Designing a minibinder against a TDG/mug DNA glycosylase

How can a small helical protein grip a surface where exposed hydrophobic side chains sit among arginines? Nonpolar groups gain from being covered, while charged groups need water or a polar partner, so a binder has to serve both at close range. That is the problem posed by this site on a TDG/mug DNA glycosylase family protein from Micrococcales.

Target sequence: MSGLRGYQSFEEWMGTRVLSLIDVWPEHPRAAIVGINPSPGSVAAGHYFQGPLGRRQLGRIADALGWDVPDTGFFEEAGLAQGVGFTDIVKRPTPREVGVSAAELAHGRAVLATKLASRHVRLVIAVYRQPVAALLGAEGSPGLQPTRTSWGAQVFRLPGPFEVPARADEVMRGLVGLVEG

Starting binder, 64 residues: RRRYRRSPEERRRLMEILRRLIQRFERNGFYDPEEEREFDRAIDELAERFGNDDLDEEFLIWYQ

Predicted starting complex, target first:
């Protein structure tokens, strides 16, 4: 379809064609930001994490790591400049208040692990608890997880969007050392 | 001190602010820095005064 905007792409998801966001990869990704699935608003914008909570979570990464995010609020160019990719467990956007199914999560886990491993991603920045569970088998806790992925990557879970600000700041300080290393 | 502020009425007020701002983002589809700051302040206040146990589950699916 001509007129696709930003990172919009028609994706095949478990036998169904959906309008979604294509994965965004630098040439040699050192890290990847992983969400659950795109919101309809983010797909419409053509950019990752454009819902209010998504923007809050990515804003925390950008602030901690000193990203130069343009006034548009689109994160991908800043992430790419630092070797950071963007993806989701599930590529099907869901309407508000409708979650993804267990079958979709199971399918997405296998696809996610494969694409991260094949790209030798060494750090996974999990925006929510679900990508941690997908890769490590447990939701973990905010911060660096005690276990690594099957291919040896570290997993860092962001503080929840409703975490007390002082604790969220403390957690985010842990990310700085991992990315700079 | 923060744990003293568990008024159900204040919690309802903050939740309504969040819902209103979310609806504004959805309707307008654009960034307004002042509205985004207001949203962040309301979340911070909710977290500080009422904790975050149920809030992550209530909003997580909505706004990824």

Every structure here is computed, and every statement about binding rests on a prediction of the interface, not on a measurement. Each variant makes substitutions in the baseline, the best binder so far, and is compared with it.

1. Q: What does Y31L do in the loop between the binder's first two helices?

A: Predicted binding is about the same. The tyrosine lies against target R55, whereas leucine finds no lasting partner, so that contact seems to matter little in the starting design, which remains the baseline.

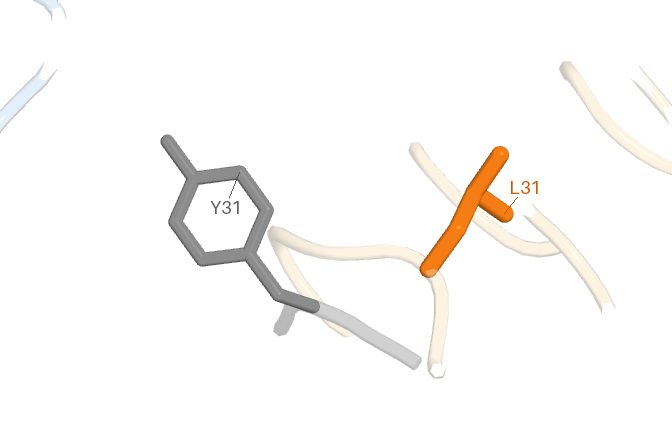
Y31L, with the old binder laid onto the new pose, the old side chain gray and the new one orange; target residues, blue in close-ups, are too distant to appear here. Throughout, dashed lines are the polar contacts of just the one model drawn; some don't hold up in repeat predictions, and the text doesn't count them.

2. Q: How does I22F+Y63E, in helix 1 and the binder's tail, fare?

A: The pair is predicted to be tolerated, without a gain. Binder I22 only grazes target P52, while the larger phenylalanine covers target P52 and L53. Binder Y63 rests on target L53 and shares a backbone hydrogen bond with target G54; glutamate instead meets target S39, G51 and P52 and hydrogen bonds to the L53 backbone. The binder shifts, apparently trading one set of contacts for a comparable one, and neither substitution is kept.

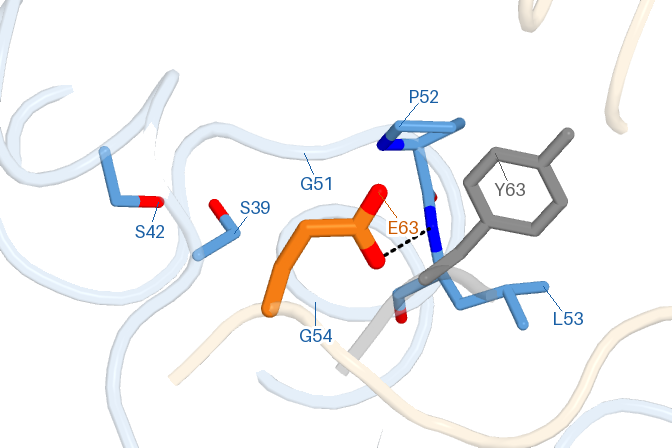
Y63E near target S39, G51, P52, L53 and G54, with the old binder laid onto the new pose.

3. Q: What follows from A47V in helix 2?

A: Computed binding goes up. Alanine touches target F162, and valine keeps that contact while also reaching target V164. Its branched side chain probably covers this hydrophobic patch more fully. Elsewhere, binder E36 settles against target R55, and binder W62 against target I36. A47V joins the baseline.

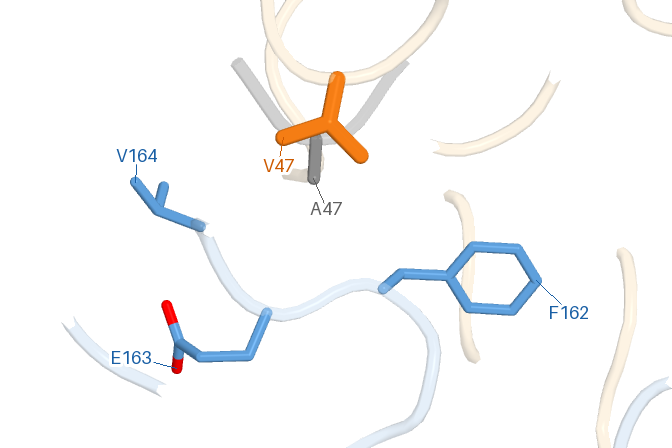
A47V beside target F162, E163 and V164.

4. Q: What about L55M+Y63N, in helix 3 and the tail?

A: Expected binding hardly changes. Methionine sits against target F162 as leucine did. Asparagine gives up the tyrosine's contact with target L53, hydrogen bonds to target N37 and T94, and touches target S39 and R96. Binder W62 also leaves target I36, so the polar gains may simply offset the nonpolar losses. The baseline stands.

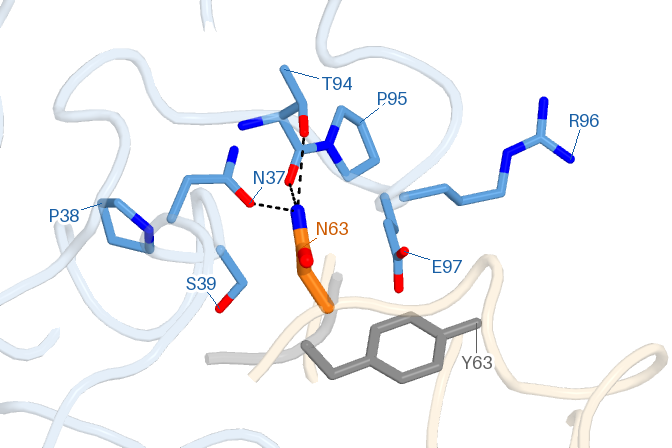
Y63N among target N37, S39, T94 and R96.

5. Q: What is the effect of E36M in helix 2?

A: Computed binding holds level. The glutamate forms a salt bridge with target R55, while methionine lies along target P52, R55 and R56. Arginine has a hydrocarbon stem as well as a charged tip, so nonpolar contact plausibly makes up for the lost charge pair. The variant is not adopted.

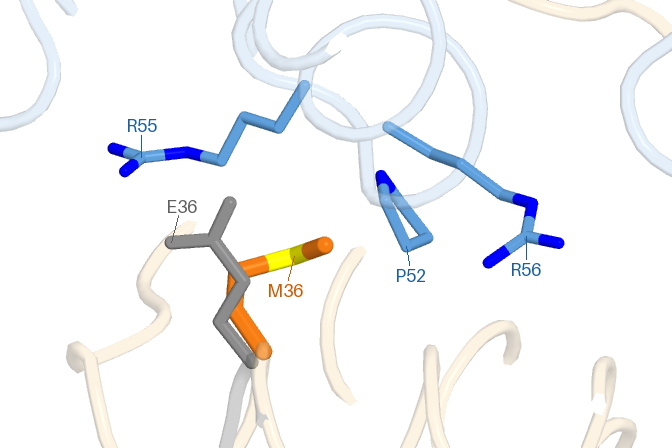
E36M next to target P52, R55 and R56.

6. Q: How does the design respond to I61L in the tail?

A: It is expected to bind about as well as before. In the baseline, isoleucine contacts target L53, whereas leucine only brushes target R96 and E97. Neighbors may compensate: binder Y63 reaches target P161 and binder Q64 hydrogen bonds to target N37, although binder W62 loses target I36. The baseline keeps isoleucine.

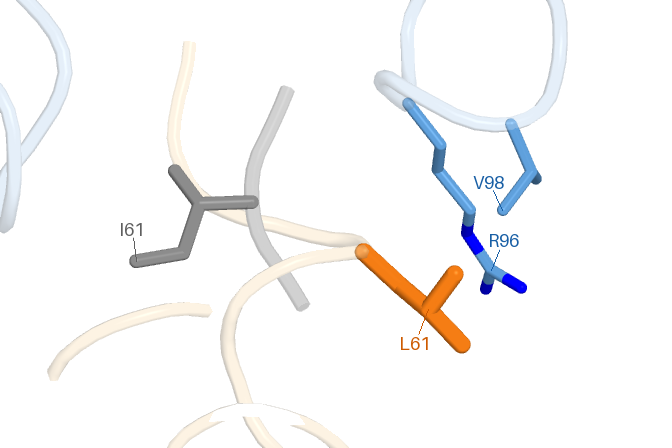
I61L near target R96 and V98, with the old binder laid onto the new pose.

7. Q: What happens with N52L+L60R, in helix 3 and just beyond it?

A: Predicted binding is stronger. Leucine at binder position 52 gives up the asparagine's hydrogen bond to the backbone of target F162 but stays against that residue, a suitable nonpolar partner. Binder position 60 remains marginal, exchanging a faint touch on target R96 for faint ones on target Y128 and Q130. The pose shifts, bringing binder L18, I22 and E26 onto target F162, L53 and P52, respectively. Closer engagement of helix 1 may explain the gain, but neither substitution can be credited alone. Both enter the baseline.

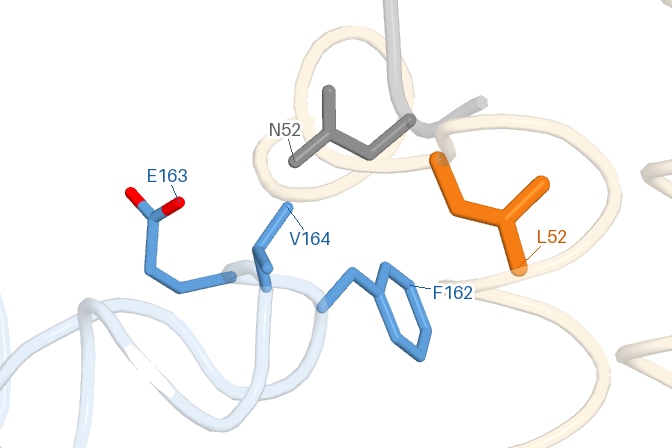
N52L beside target F162, E163 and V164.

8. Q: What comes of L52W in helix 3?

A: This variant is expected to be a much weaker binder. Tryptophan still contacts target F162, but the binder moves: its L18 leaves target F162, its I22 leaves target P52 and L53, and its F25 lands on target G41, Q50 and G51. The bulky ring probably cannot fit without displacing helix 1. Leucine stays.

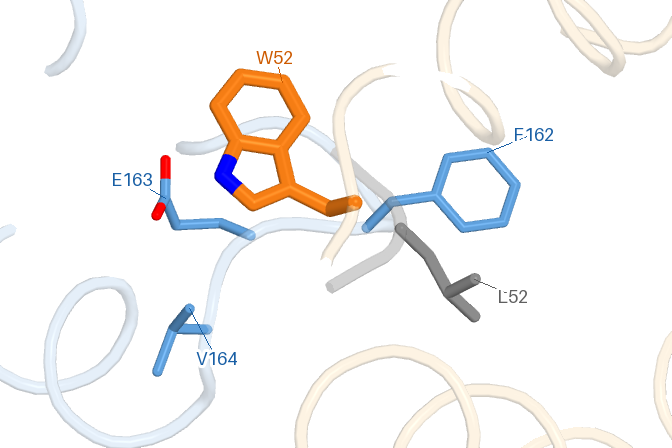
L52W beside target F162, E163 and V164.

9. Q: How does E36M+I61G, in helix 2 and the tail, turn out?

A: The combination is predicted to be advantageous. Methionine remains against target R55 without the glutamate's salt bridge. Glycine keeps only a trace of the isoleucine's contact with target R96, and binder F25 leaves target P52. These contacts do not explain the gain. E36M alone was neutral, but on an earlier baseline, so the effect cannot be assigned to either substitution. Both are carried forward.

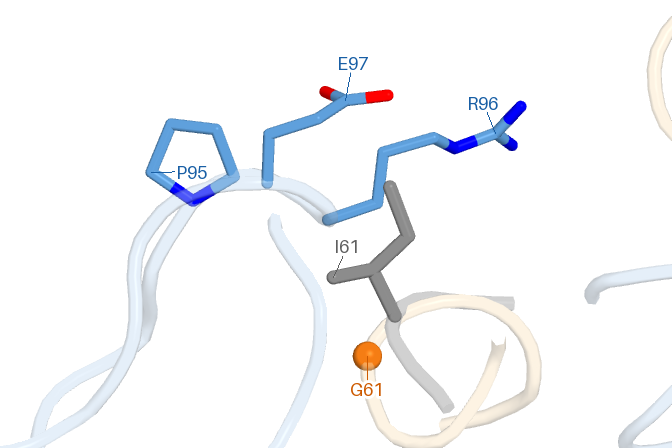
I61G near target P95, R96 and E97.

10. Q: What do the two loop substitutions Y31L+W62F bring?

A: Computed binding goes down. Binder Y31 by now lies against target R55, D71, T72 and G73. Leucine loses the D71 to G73 stretch, instead touching target P52 and hydrogen bonding through its own backbone to target R55. Phenylalanine keeps the tryptophan's contact with target R96 and adds target L53. The pose shifts and binder L18 and I22 lose their hydrophobic partners, a likely cost that this variant cannot pin on either substitution. Neither is kept.

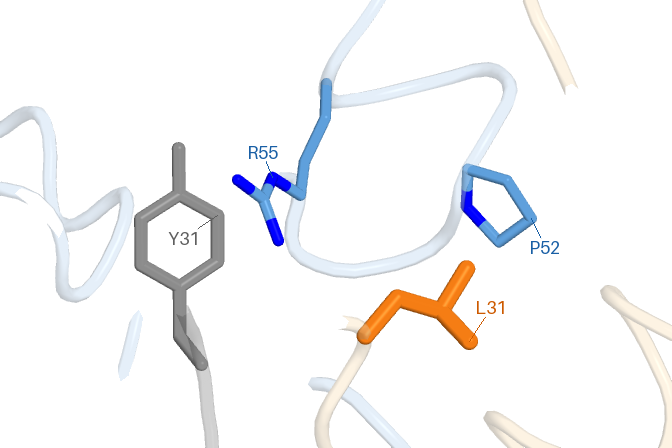
Y31L near target P52 and R55, with the old binder laid onto the new pose.

11. Q: What does L52Y do in helix 3?

A: It is predicted to be severely damaging. Tyrosine retains the leucine's contact with target F162 and even adds target V164. However, binder E26 loses target P52 and its salt bridge to target R96, and binder F39 leaves target R56. As with tryptophan, a large aromatic ring here seems to disturb distant contacts, and those gained do not appear to compensate. The baseline is unchanged.

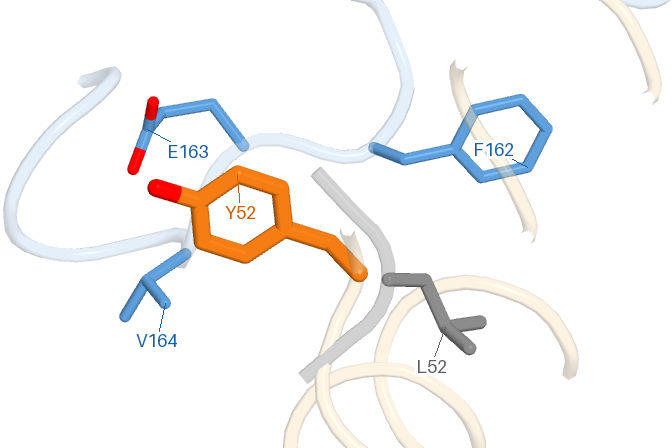
L52Y beside target F162, E163 and V164.

12. Q: What is the result of D44W+D56Q, in helices 2 and 3?

A: Predicted binding is far weaker. In the baseline, binder D44 forms a salt bridge with target R56 and touches target P165. Binder D56 fits against target Y128, G160 and F162, hydrogen bonding to the F162 backbone. The variant cannot be placed reliably on the target, so its contacts are unknown. Losing either short, well-paired acid could be responsible, and both aspartates are retained.

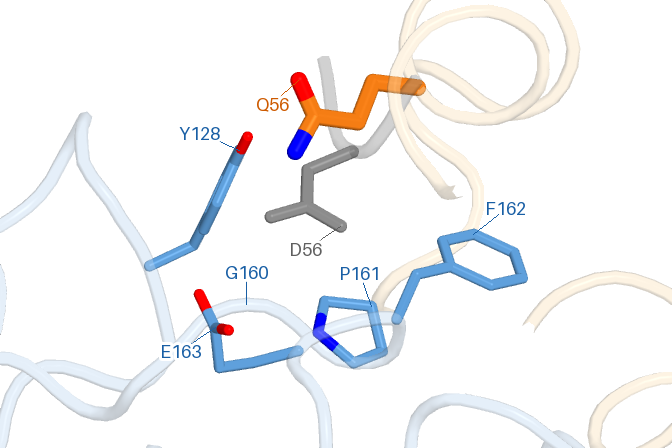
D56Q with target Y128, G160, P161 and F162.

13. Q: How does R27K+E48N, in the first connecting loop and helix 2, compare?

A: There is little change in computed binding. Neither arginine nor lysine at binder position 27 holds a steady contact, and asparagine touches target P165 as glutamate did. That contact apparently needs no negative charge. The baseline stays as it is.

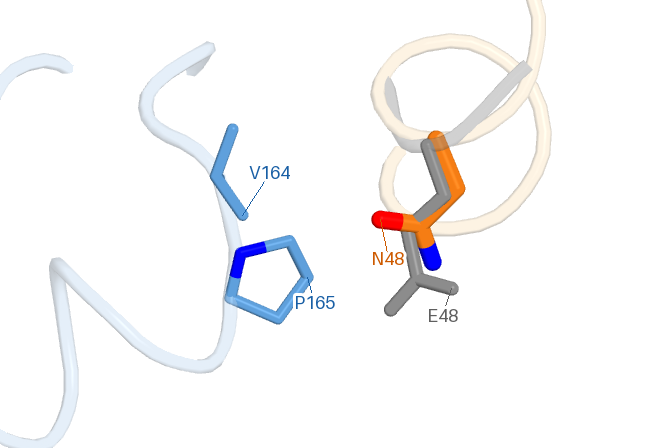
E48N next to target V164 and P165.

14. Q: What about Y31W+D44S, in the same loop and helix?

A: The pair is expected to hurt greatly. It replaces the tyrosine that spans target R55 and D71 to G73, along with the aspartate paired with target R56. No trustworthy pose emerges to show new contacts. Both variants that remove binder D44 fare badly, which suggests that its salt bridge matters, but each also carries another substitution. The variant is set aside.

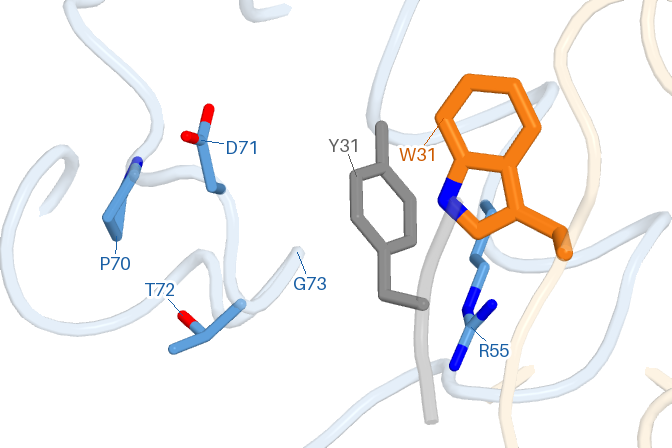
Y31W near target R55, D71, T72 and G73, with the variant laid onto the earlier design's pose.

15. Q: What follows from F59I in helix 3?

A: The design is expected to be a weaker binder. Phenylalanine bridges target L53 and F162, while isoleucine reaches only F162. Binder D56 also loses its hold on target G160 and F162, including the hydrogen bond. The ring's reach seems to be needed to join the two hydrophobic patches, and the baseline keeps it.

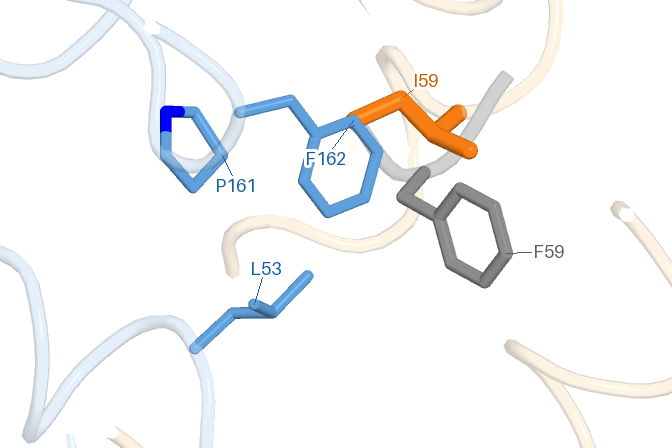
F59I with target L53, P161 and F162.

16. Q: What does Y31L do by itself on the current baseline?

A: Computed binding goes down sharply. Leucine gives up the tyrosine's contacts with target D71, T72 and G73 for a touch on target P52 and a hydrogen bond from its backbone to target R55. The binder shifts, pulling its L18 off target F162 and its I22 off target P52 and L53. The same substitution is neutral in the starting design, where tyrosine meets only target R55, so the ring's value probably depends on the pose. Y31L is also enough to account for the loss in variant 10. Tyrosine stays.

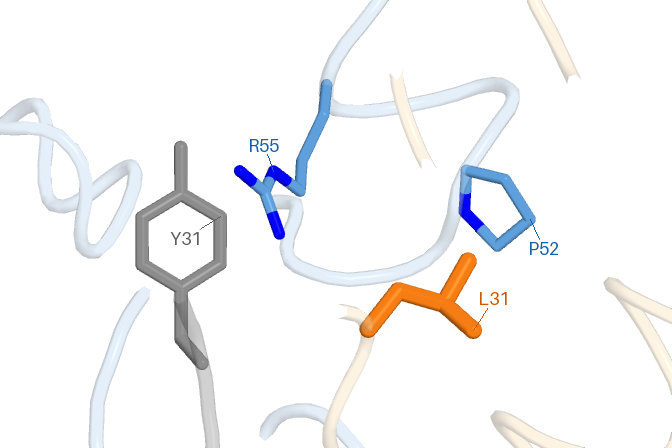
Y31L beside target P52 and R55, with the old binder laid onto the new pose.

The best design overall is variant 9, which carries E36M+A47V+N52L+L60R+I61G relative to the start. Its predicted binding is far stronger than the starting design's, and its interface is modelled with confidence.

Final binder: RRRYRRSPEERRRLMEILRRLIQRFERNGFYDPEEMREFDRAIDELVERFGLDDLDEEFRGWYQ

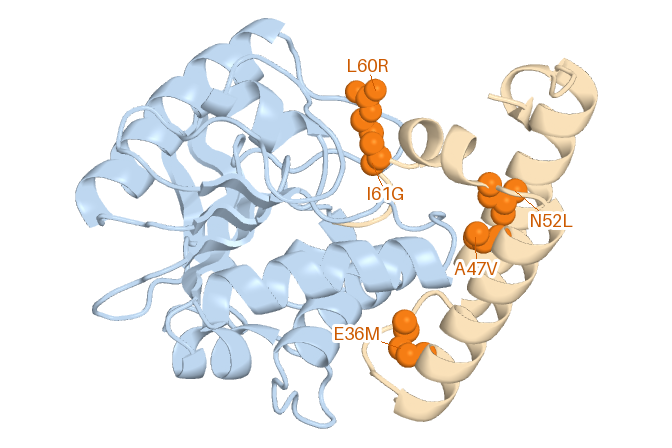
The whole final complex, with the target pale blue, the binder pale orange and the side chains that differ from the start as orange spheres.

What does this target want from a binder? The predictions favor a continuous hydrophobic face over target P52, L53, F162 and V164. Aliphatic binder residues L18, I43, V47 and L52 gather around target F162, with valine at 47 the one gain traced to a single substitution. Binder I22 and F39 cover target P52 and L53, and a phenylalanine at binder position 59 links the two patches.

Around that face, the favored design sets acids against arginines: binder D40 and D44 with target R56, binder E26 with target R96, and binder E57 with target R129. Binder D56 hydrogen bonds to the backbone of target F162, and binder Q64 to that of target I36 and N37, though none of these polar positions is varied alone. Target R55 accepts a methionine at binder position 36, together with a tyrosine at 31 that extends to target D71 through G73.

The predictions argue against tryptophan or tyrosine at binder position 52, isoleucine at 59, and leucine at 31 once the tyrosine has made its wider contacts. Less certainly, they also argue against replacing the aspartates at 44 and 56.